# A helical minibinder on the surface of HycI

The binder covers a patch of the hydrogenase maturation peptidase HycI, from an unclassified Candidatus Omnitrophota, where two helical stretches meet their neighbouring loops. The patch mixes hydrophobic, polar and charged side chains. All structures and outcomes here are computational predictions, and none comes from an assay.

Target sequence: MTIPMFKDILKGKVVIVGIGNKMRGDDGFGPALVGEIEGSVKAVCIDAGNSPENYTGKIANENPDTVLLVDAVHLDLKPGEYEILKSSEIEKSGFTTHDISPRMFIEYLKNRTGADIYMLGIQPENISLGARMSPSVKKTLSEISELIAEACSA

Starting binder, 91 residues: HDSRYDVLAALAERLDEIRNEPMPADRQLRQLRFARQILNDRAGQVANSGNERMKRIIRDQQAELARLLPRARAQRRRERRARGEPPGPDQ

Predicted complex (target, then binder):
């Protein structure tokens, strides 16, 4: 099984939204990724923290063709492994993070933007308050940062 | 296909879950506040249209939201008390 290449999904005007809490170990993956790549990619990067619902207007005002949501979620994978799901596939994934309904948020974004919406979900190891990002998740952060920078260069 | 009804359908499902299933009060309130944001936006979007069916659905969901918000706030007060948290300054 192959993971979709970022070049194949990050098309047109791209907005990348990092979701999560930097103070809770691997739950900071989304914000850390957008912080790592901001300034080095031709995409709008948004650190939404724990409140992605507060950024729907900011996302829509960019008139994106593609929105990539980045979040640490339980996926029954090994820590640091990840999946990329198109919005139509998210309903079956069993996402259990942050407690805003992914369906409600994603349907609203689709309606507001008309964009293709993808979720990059990474399996966390440790989301305890005060924890550092685990080595497996940190390795994936570096790898994905490079892949996204290549897909969204110039 | 009218994606505006998809949004309202997703919202109806979430309001039904909040009404009928156990859920922590803070989780309920966060979702209800987001639902209110969505409904306000939808109401503004259709305000000058003749789409009376969609206006009715929005009004019905706004009414359900108005019933669920105070219930969730009362539940949060009970949960805070059970955790030993002090009452708010203006209790």
């Amino acid at each position: 099984m192959t993971i979709p290449m970022f070049k194949d999904i990050l098309k047109g005007k791209v907005v990348i939204v990092g979701i999560g809490n930097k103070m809770r170990g691997d739950d900071g993956f989304g914000p850390a990724l957008v912080g790592e790549i901001e300034g080095s990619v031709k995409a709008v990067c948004i650190d939404a923290g724990n409140s992605p619902e507060n950024y729907t207007g900011k996302i829509a005002n960019e008139n994106p063709d593609t929105v990539l949501l980045v979040d640490a979620v339980h996926l029954d994978l090994k820590p640091g492994e990840y999946e990329i799901l198109k919005s139509s596939e998210i309903e079956k994934s069993g996402f259990t993070t942050h407690d805003i309904s992914p369906r409600m948020f994603i349907e609203y974004l689709k309606n507001r933007t008309g964009a293709d919406i993808y979720m990059l979900g990474i399996q966390p190891e440790n989301i305890s308050l005060g924890a550092r990002m685990s080595p497996s998740v940190k390795k994936t952060l570096s790898e994905i940062s490079e892949l996204i920078a290549e897909a969204c260069s110039a | 296909h009218d994606s505006r009804y998809d949004v309202l359908a997703a919202l109806a499902e979430r309001l039904d879950e909040i009404r009928n299933e156990p859920m922590p009060a803070d989780r309920q309130l966060r979702q209800l506040r987001f639902a209110r944001q969505i409904l306000n936006d939808r109401a503004g979007q259709v305000a000058n249209s003749g789409n009376e069916r969609m206006k009715r659905i929005i009004r019905d969901q706004q009414a359900e939201l108005a019933r669920l918000l105070p219930r969730a706030r009362a539940q949060r007060r009970r949960e805070r008390r059970a955790r030993g948290e002090p009452p708010g300054p203006d209790q």

On the target, one helical stretch carries Glu53 and Thr56, and the other runs from Arg103 to Arg112, just after the His98 to Ser101 loop. The binder's first helix lays Val7, Ala10 and Arg14 along the latter stretch. Its second helix brings Arg27, Arg30 and Gln31 to the loop, and sets Phe34 and Ile38 against target Met104 and Tyr108. Each trial is made on the current lead, the best design so far, and compared with it.

## The centre, around target Met104

Trial 1 combines p.Leu11Val, p.Phe34His and p.Ile38Val, and predicted affinity is greatly reduced. In the current lead, Phe34 lies among target Glu53, Thr56, Ile100, Met104, Phe105 and Tyr108, with Ile38 alongside and Leu11 just grazing target Met104. The variant has no reliable bound structure. A polar ring and smaller aliphatic groups plausibly cover this hydrophobic centre poorly, but the effects cannot be separated.

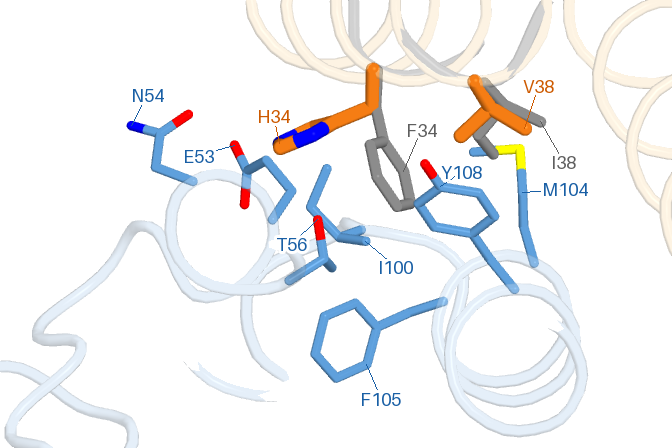
p.Phe34His and p.Ile38Val, overlaid on the earlier design near target Met104, Phe105 and Tyr108, with old side chains gray, new ones orange and target residues blue. Here and below, any dashes link polar atoms that lie close in one sampled model; a bond that most other predictions lack is treated as absent in the text.

In trial 2, modelled binding strength with p.Ala10Val and p.Ile38Tyr seems far lower than for the current lead. Binder Ala10 rests against target Glu107, and binder Ile38 against target Met104 and Tyr108. Both substitutions add bulk where the proteins already touch, so crowding is a reasonable guess, though the variant cannot be placed well enough to check.

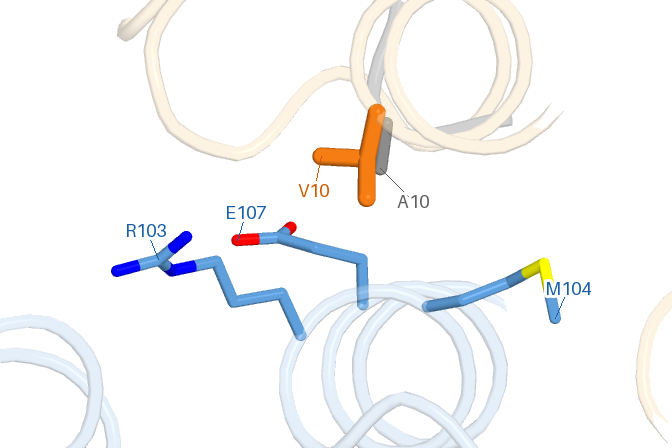
p.Ala10Val, overlaid on the earlier design beside target Arg103, Met104 and Glu107.

Trial 3 pairs p.Leu11Met with p.Phe34Tyr, and computed affinity probably sinks below that of the current lead. The new contacts are uncertain. Tyrosine keeps the ring but brings a hydroxyl into largely nonpolar surroundings, where it may lack a partner. The flexible methionine near target Met104 could also contribute.

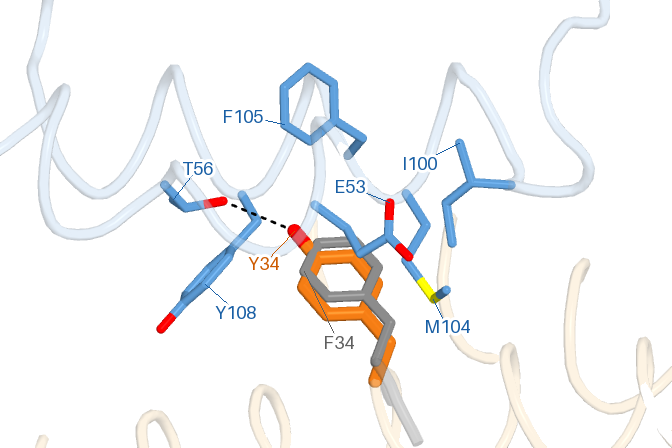
p.Phe34Tyr among target Glu53, Thr56, Ile100, Met104, Phe105 and Tyr108.

## The loop around target Asp99

Trial 4 introduces p.Asp6Asn, p.Arg14Met and p.Gln31Asp, and once they are in the sequence, affinity is expected to be lower. Neutralizing binder Asp6 should ease repulsion from target Glu107. However, methionine cannot reproduce the hydrogen bond from binder Arg14 to target Ser101. Aspartate, unlike binder Gln31, cannot donate a hydrogen bond, and it brings negative charge toward target Asp99, whose backbone the glutamine engages. With no dependable model of the complex, these remain candidate causes.

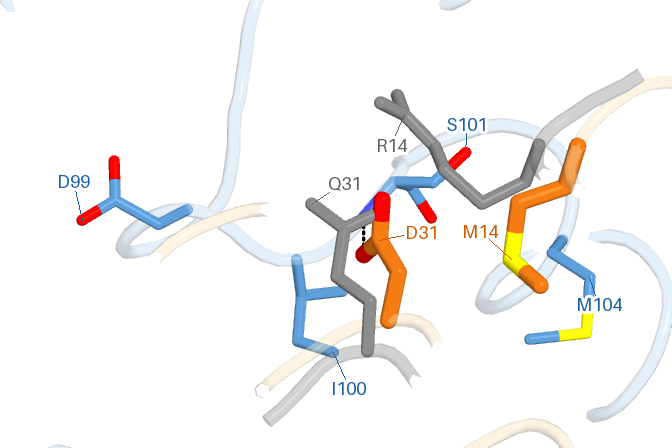
p.Gln31Asp and p.Arg14Met beside target Asp99, Ile100, Ser101 and Met104.

In trial 5, p.Leu11Phe with p.Arg27Ala is predicted to disfavor complex formation strongly. Alanine cannot keep the salt bridge from binder Arg27 to target Asp99, while phenylalanine may be too large for the space near target Met104. No convincing bound arrangement emerges, and either substitution could be responsible.

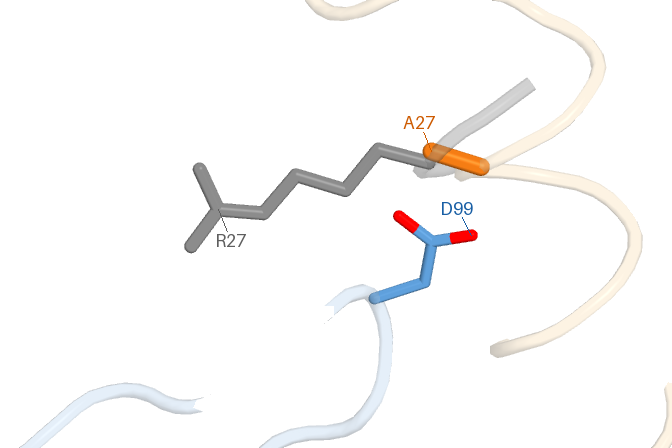
p.Arg27Ala opposite target Asp99.

Trial 6 brings p.Val7Asp, p.Ala10Tyr and p.Arg30Trp, after which computed affinity is sharply reduced. Binder Arg30 hydrogen bonds to the backbone of target Asn50 and His98 and forms a salt bridge with Glu53, a network tryptophan is ill equipped to maintain. The other substitutions put a carboxylate and a large ring next to target Glu107. All are plausible liabilities, and the variant's position on the target is unresolved.

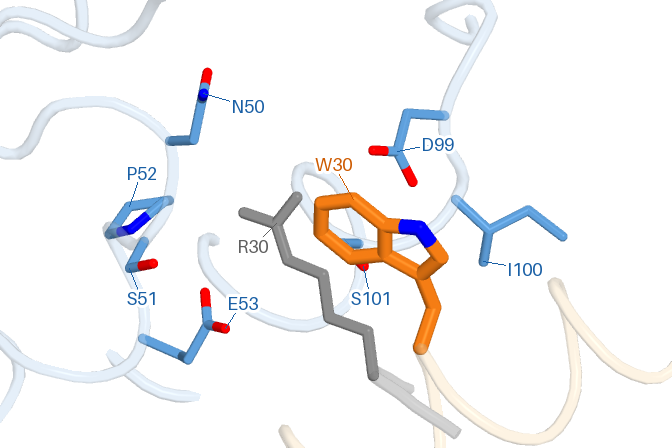
p.Arg30Trp near target Asn50, Glu53, Asp99 and Ile100.

## The helix face from target Met104 to Arg112

In trial 7, predicted binding strength with p.Val7Thr and p.Ile38Met seems lower than for the current lead. Binder Val7 touches target Glu107, Tyr108 and Asn111, and binder Ile38 meets the same tyrosine. One substitution adds polarity and the other trades a branched side chain for a flexible one, but the model is too uncertain to show which matters.

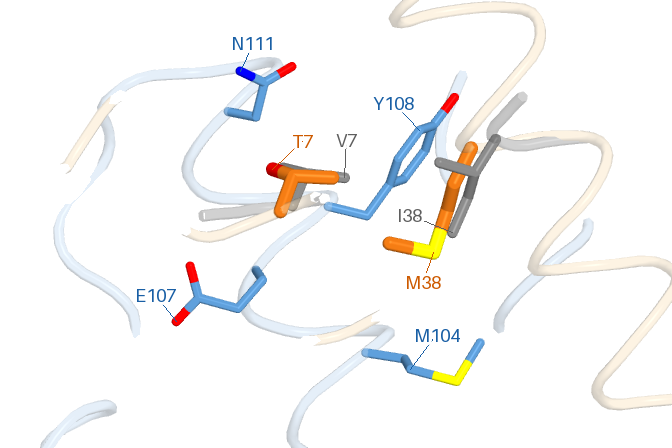
p.Val7Thr and p.Ile38Met against target Met104, Glu107, Tyr108 and Asn111.

Trial 8 pairs p.Leu11Val with p.Gln37His, and computed affinity probably rises far above that of the current lead. Binder Val11 settles against target Met104, which leucine only brushed, and binder Ala10 now reaches it too. Where binder Gln37 hydrogen bonded to target Thr56, His37 both hydrogen bonds to target Tyr108 and lies against it. Binder Ser3, Val7 and Arg42 lose their contacts with target Asn111, so a closer fit at the centre seems to outweigh losses at the edge.

Both substitutions are carried forward, and neither can take sole credit. Since valine is acceptable here, the trial 1 result more likely reflects binder positions 34 and 38.

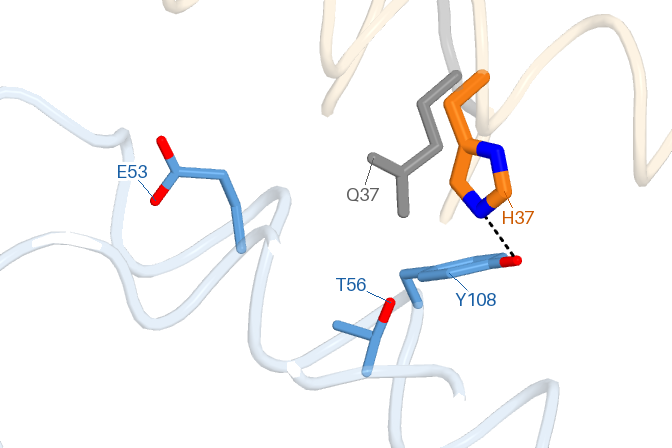
p.Gln37His with target Glu53, Thr56 and Tyr108.

Trial 9 introduces p.Val7Asn and p.Gln45Leu, and with these in place affinity is expected to be much lower. Binder Asn7 touches target Glu107 and Tyr108 just as valine did, but may pay for partly burying an amide. Binder Leu45 gives up glutamine's hydrogen bond to target Asn111 and finds no lasting replacement. A new contact between binder Gln31 and target Asp99 evidently does not compensate.

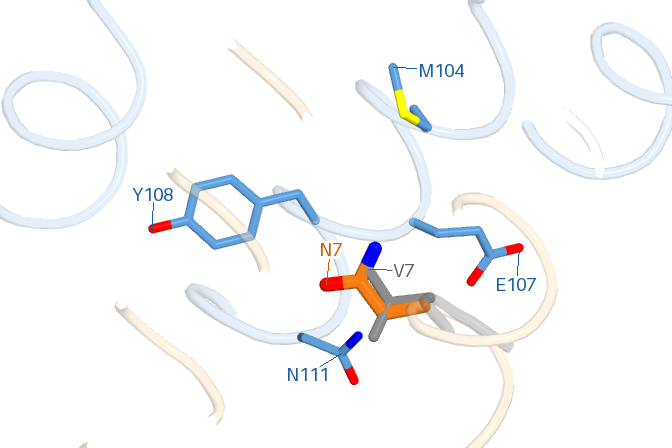
p.Val7Asn beside target Glu107, Tyr108 and Asn111.

In trial 10, p.Arg14Val alone likely favors complex formation in the model. The arginine lay across target Ser101 and Met104, whereas valine touches only Met104. Binder Val7 and Arg42 regain their contacts with target Asn111, while binder Gln31 loses its hydrogen bond to the target Asp99 backbone. A compact hydrophobic group may cover the methionine at less cost than a long, charged one. The substitution joins the current lead.

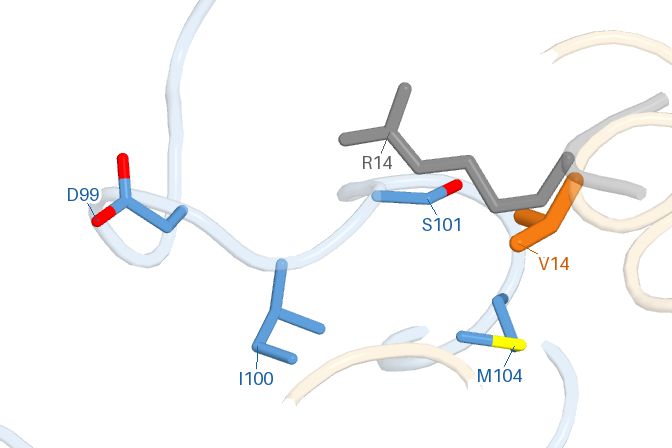
p.Arg14Val near target Ser101 and Met104.

Trial 11 combines p.Asp6Glu, p.Arg42Phe and p.Glu64Asp, and predicted affinity is improved. Binder Arg42 hydrogen bonded to target Asn111 but sat near the positive charge of target Arg112. Phe42 removes that repulsion and rests on target Tyr108 and Asn111. Binder Glu6 remains close to the like charge of target Glu107, though no longer pressed against it, and binder position 64, on the third helix, has no persistent target contact either way. The phenylalanine is the most natural explanation, but it is not tested alone. All three are kept.

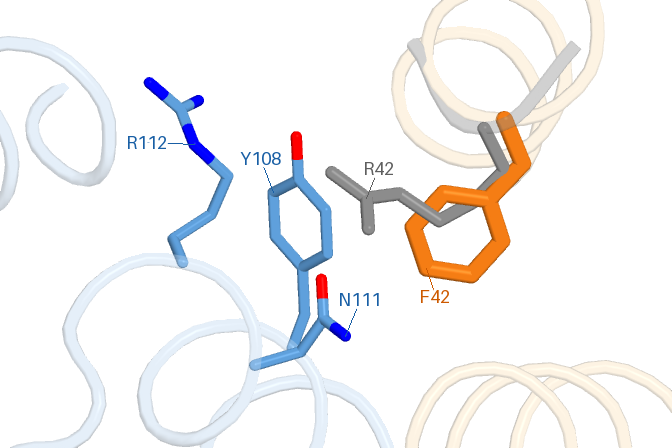
p.Arg42Phe with target Tyr108, Asn111 and Arg112.

In trial 12, modelled binding strength with p.Ala10Ser seems about level with the current lead. Serine sits against target Arg103 and Met104 as alanine does, suggesting that a small side chain fits with or without a hydroxyl. The current lead keeps alanine.

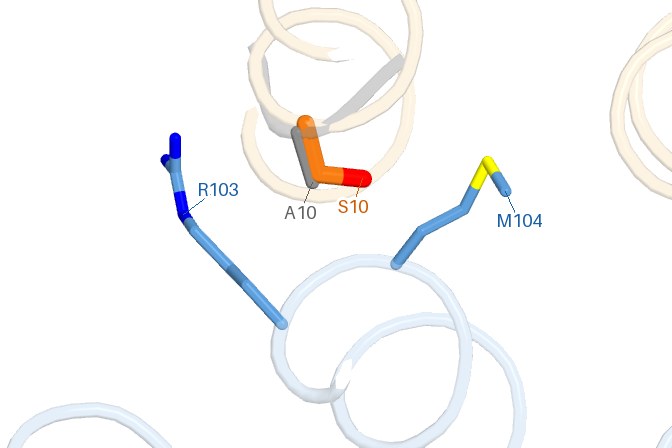
p.Ala10Ser against target Arg103 and Met104.

## The pocket at target Phe105 and its rim

Trial 13 brings p.Arg4Lys, p.Phe34Lys and p.Ile38Val, and computed affinity probably falls far below that of the current lead. Binder Arg4 only skims target Asn111, so suspicion rests on the other substitutions, which would put a charge into the pocket and shrink the hydrophobic group beside it. There is no trustworthy complex to confirm this.

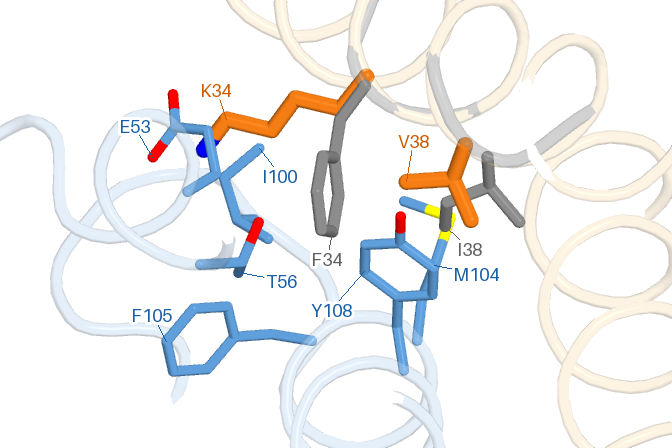
p.Phe34Lys and p.Ile38Val, overlaid on the earlier design near target Ile100, Met104, Phe105 and Tyr108.

Trial 14 makes p.Val7Thr alone, and affinity is expected to be essentially unchanged. Threonine, shaped much like valine, stays against target Glu107 and Tyr108, losing the Asn111 contact but adding a hydrogen bond to the Glu107 backbone. The exchange looks even, and valine stays. This points toward p.Ile38Met as the cost in trial 7, although the surrounding sequence has since changed.

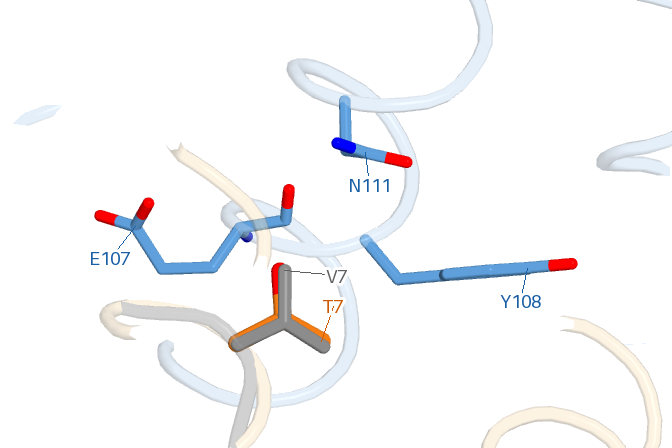
p.Val7Thr beside target Glu107, Tyr108 and Asn111.

In trial 15, p.Phe34Leu is predicted to disfavor complex formation. Leucine still meets target Glu53, Met104 and Phe105 but no longer reaches Thr56, Ile100 or Tyr108. This isolated substitution suggests that hydrophobicity is not enough, and that the breadth of the phenyl ring is needed to span the pocket.

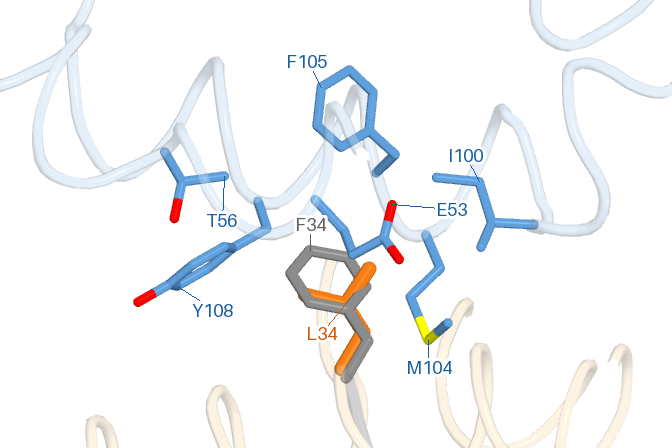
p.Phe34Leu among target Glu53, Thr56, Ile100, Met104, Phe105 and Tyr108.

Trial 16 combines p.Gln31Asn, p.Ile57Arg and p.Gln62Lys, leaving predicted affinity about the same. Binder Asn31 keeps glutamine's hydrogen bond to the target Ser101 backbone and adds one to the Asp99 backbone, while its packing shifts from target Asp99 and Ile100 to Ile100 and Met104. Either amide appears to suit the loop. Binder positions 57 and 62 make no sustained target contact before or after, and none of these substitutions is kept.

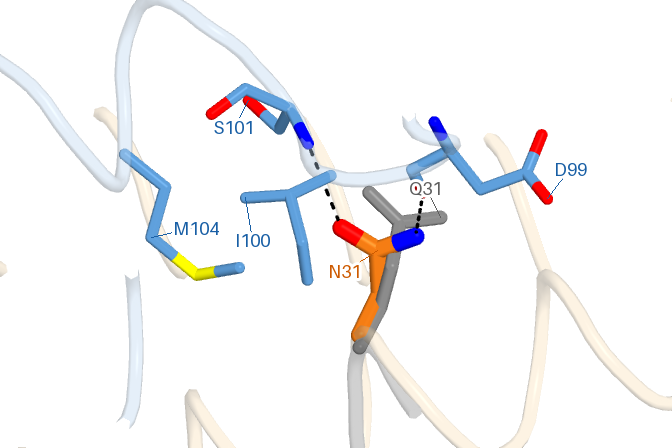
p.Gln31Asn with target Asp99, Ile100, Ser101 and Met104.

In trial 17, computed binding strength with p.Val14Tyr and p.Asp41Trp seems lower than for the current lead. Binder Tyr14 meets target Ser101 instead of Met104. Binder Trp41 lies against target Tyr108 and Arg112 but lacks aspartate's hydrogen bond to the tyrosine. Each large ring thus gives up an existing interaction, and either loss could explain the result.

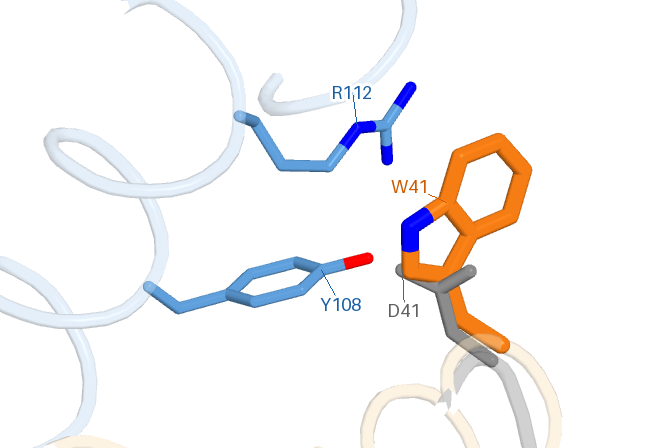
p.Asp41Trp against target Tyr108 and Arg112.

Trial 18 pairs p.Phe34Lys with p.Phe42His, and modelled affinity probably sinks far below that of the current lead. As in trial 13, a variant with lysine at binder position 34 finds no well-defined place on the target, so nearby target Glu53 apparently cannot make up for the lost ring. Histidine may also cover target Tyr108 and Asn111 less well than phenylalanine.

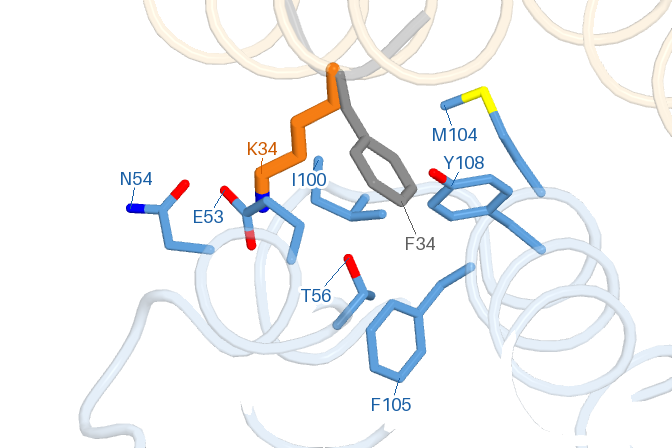
p.Phe34Lys, overlaid on the earlier design near target Glu53, Met104, Phe105 and Tyr108.

## The whole interface

The best design overall is the trial 11 variant, carrying p.Asp6Glu, p.Leu11Val, p.Arg14Val, p.Gln37His, p.Arg42Phe and p.Glu64Asp. Its interface is modelled with confidence, and it is predicted to bind far better than the start.

Final sequence: HDSRYEVLAAVAEVLDEIRNEPMPADRQLRQLRFARHILNDFAGQVANSGNERMKRIIRDQQADLARLLPRARAQRRRERRARGEPPGPDQ

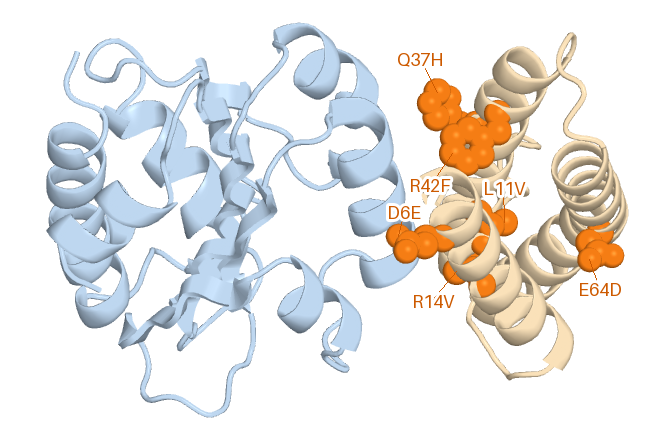
The final complex, with the target pale blue, the binder pale orange and side chains that differ from the start as orange spheres.

The predictions favor a binder that closely covers target Met104 and Tyr108. Binder Phe34 fills the central pocket, with Ile38 beside it. On the methionine side, compact binder residues do best: alanine or serine at 10, and valine at 11 and 14. Around the tyrosine, the favored set is hydrogen-bonding His37 and Asp41, aromatic Phe42, and valine or threonine at 7. Toward the target's loops, the best design keeps Arg27 by target Asp99, Arg30 by target Glu53, and an amide at 31 for backbone hydrogen bonding.

The predictions argue against a smaller, polar or charged replacement for binder Phe34. With less certainty, because the substitutions come in groups, they also argue against replacing Ile38, putting large rings at 10, 11, 14 or 41, putting aspartate or asparagine at 7, and removing the polar side chains at 27, 30 or 45.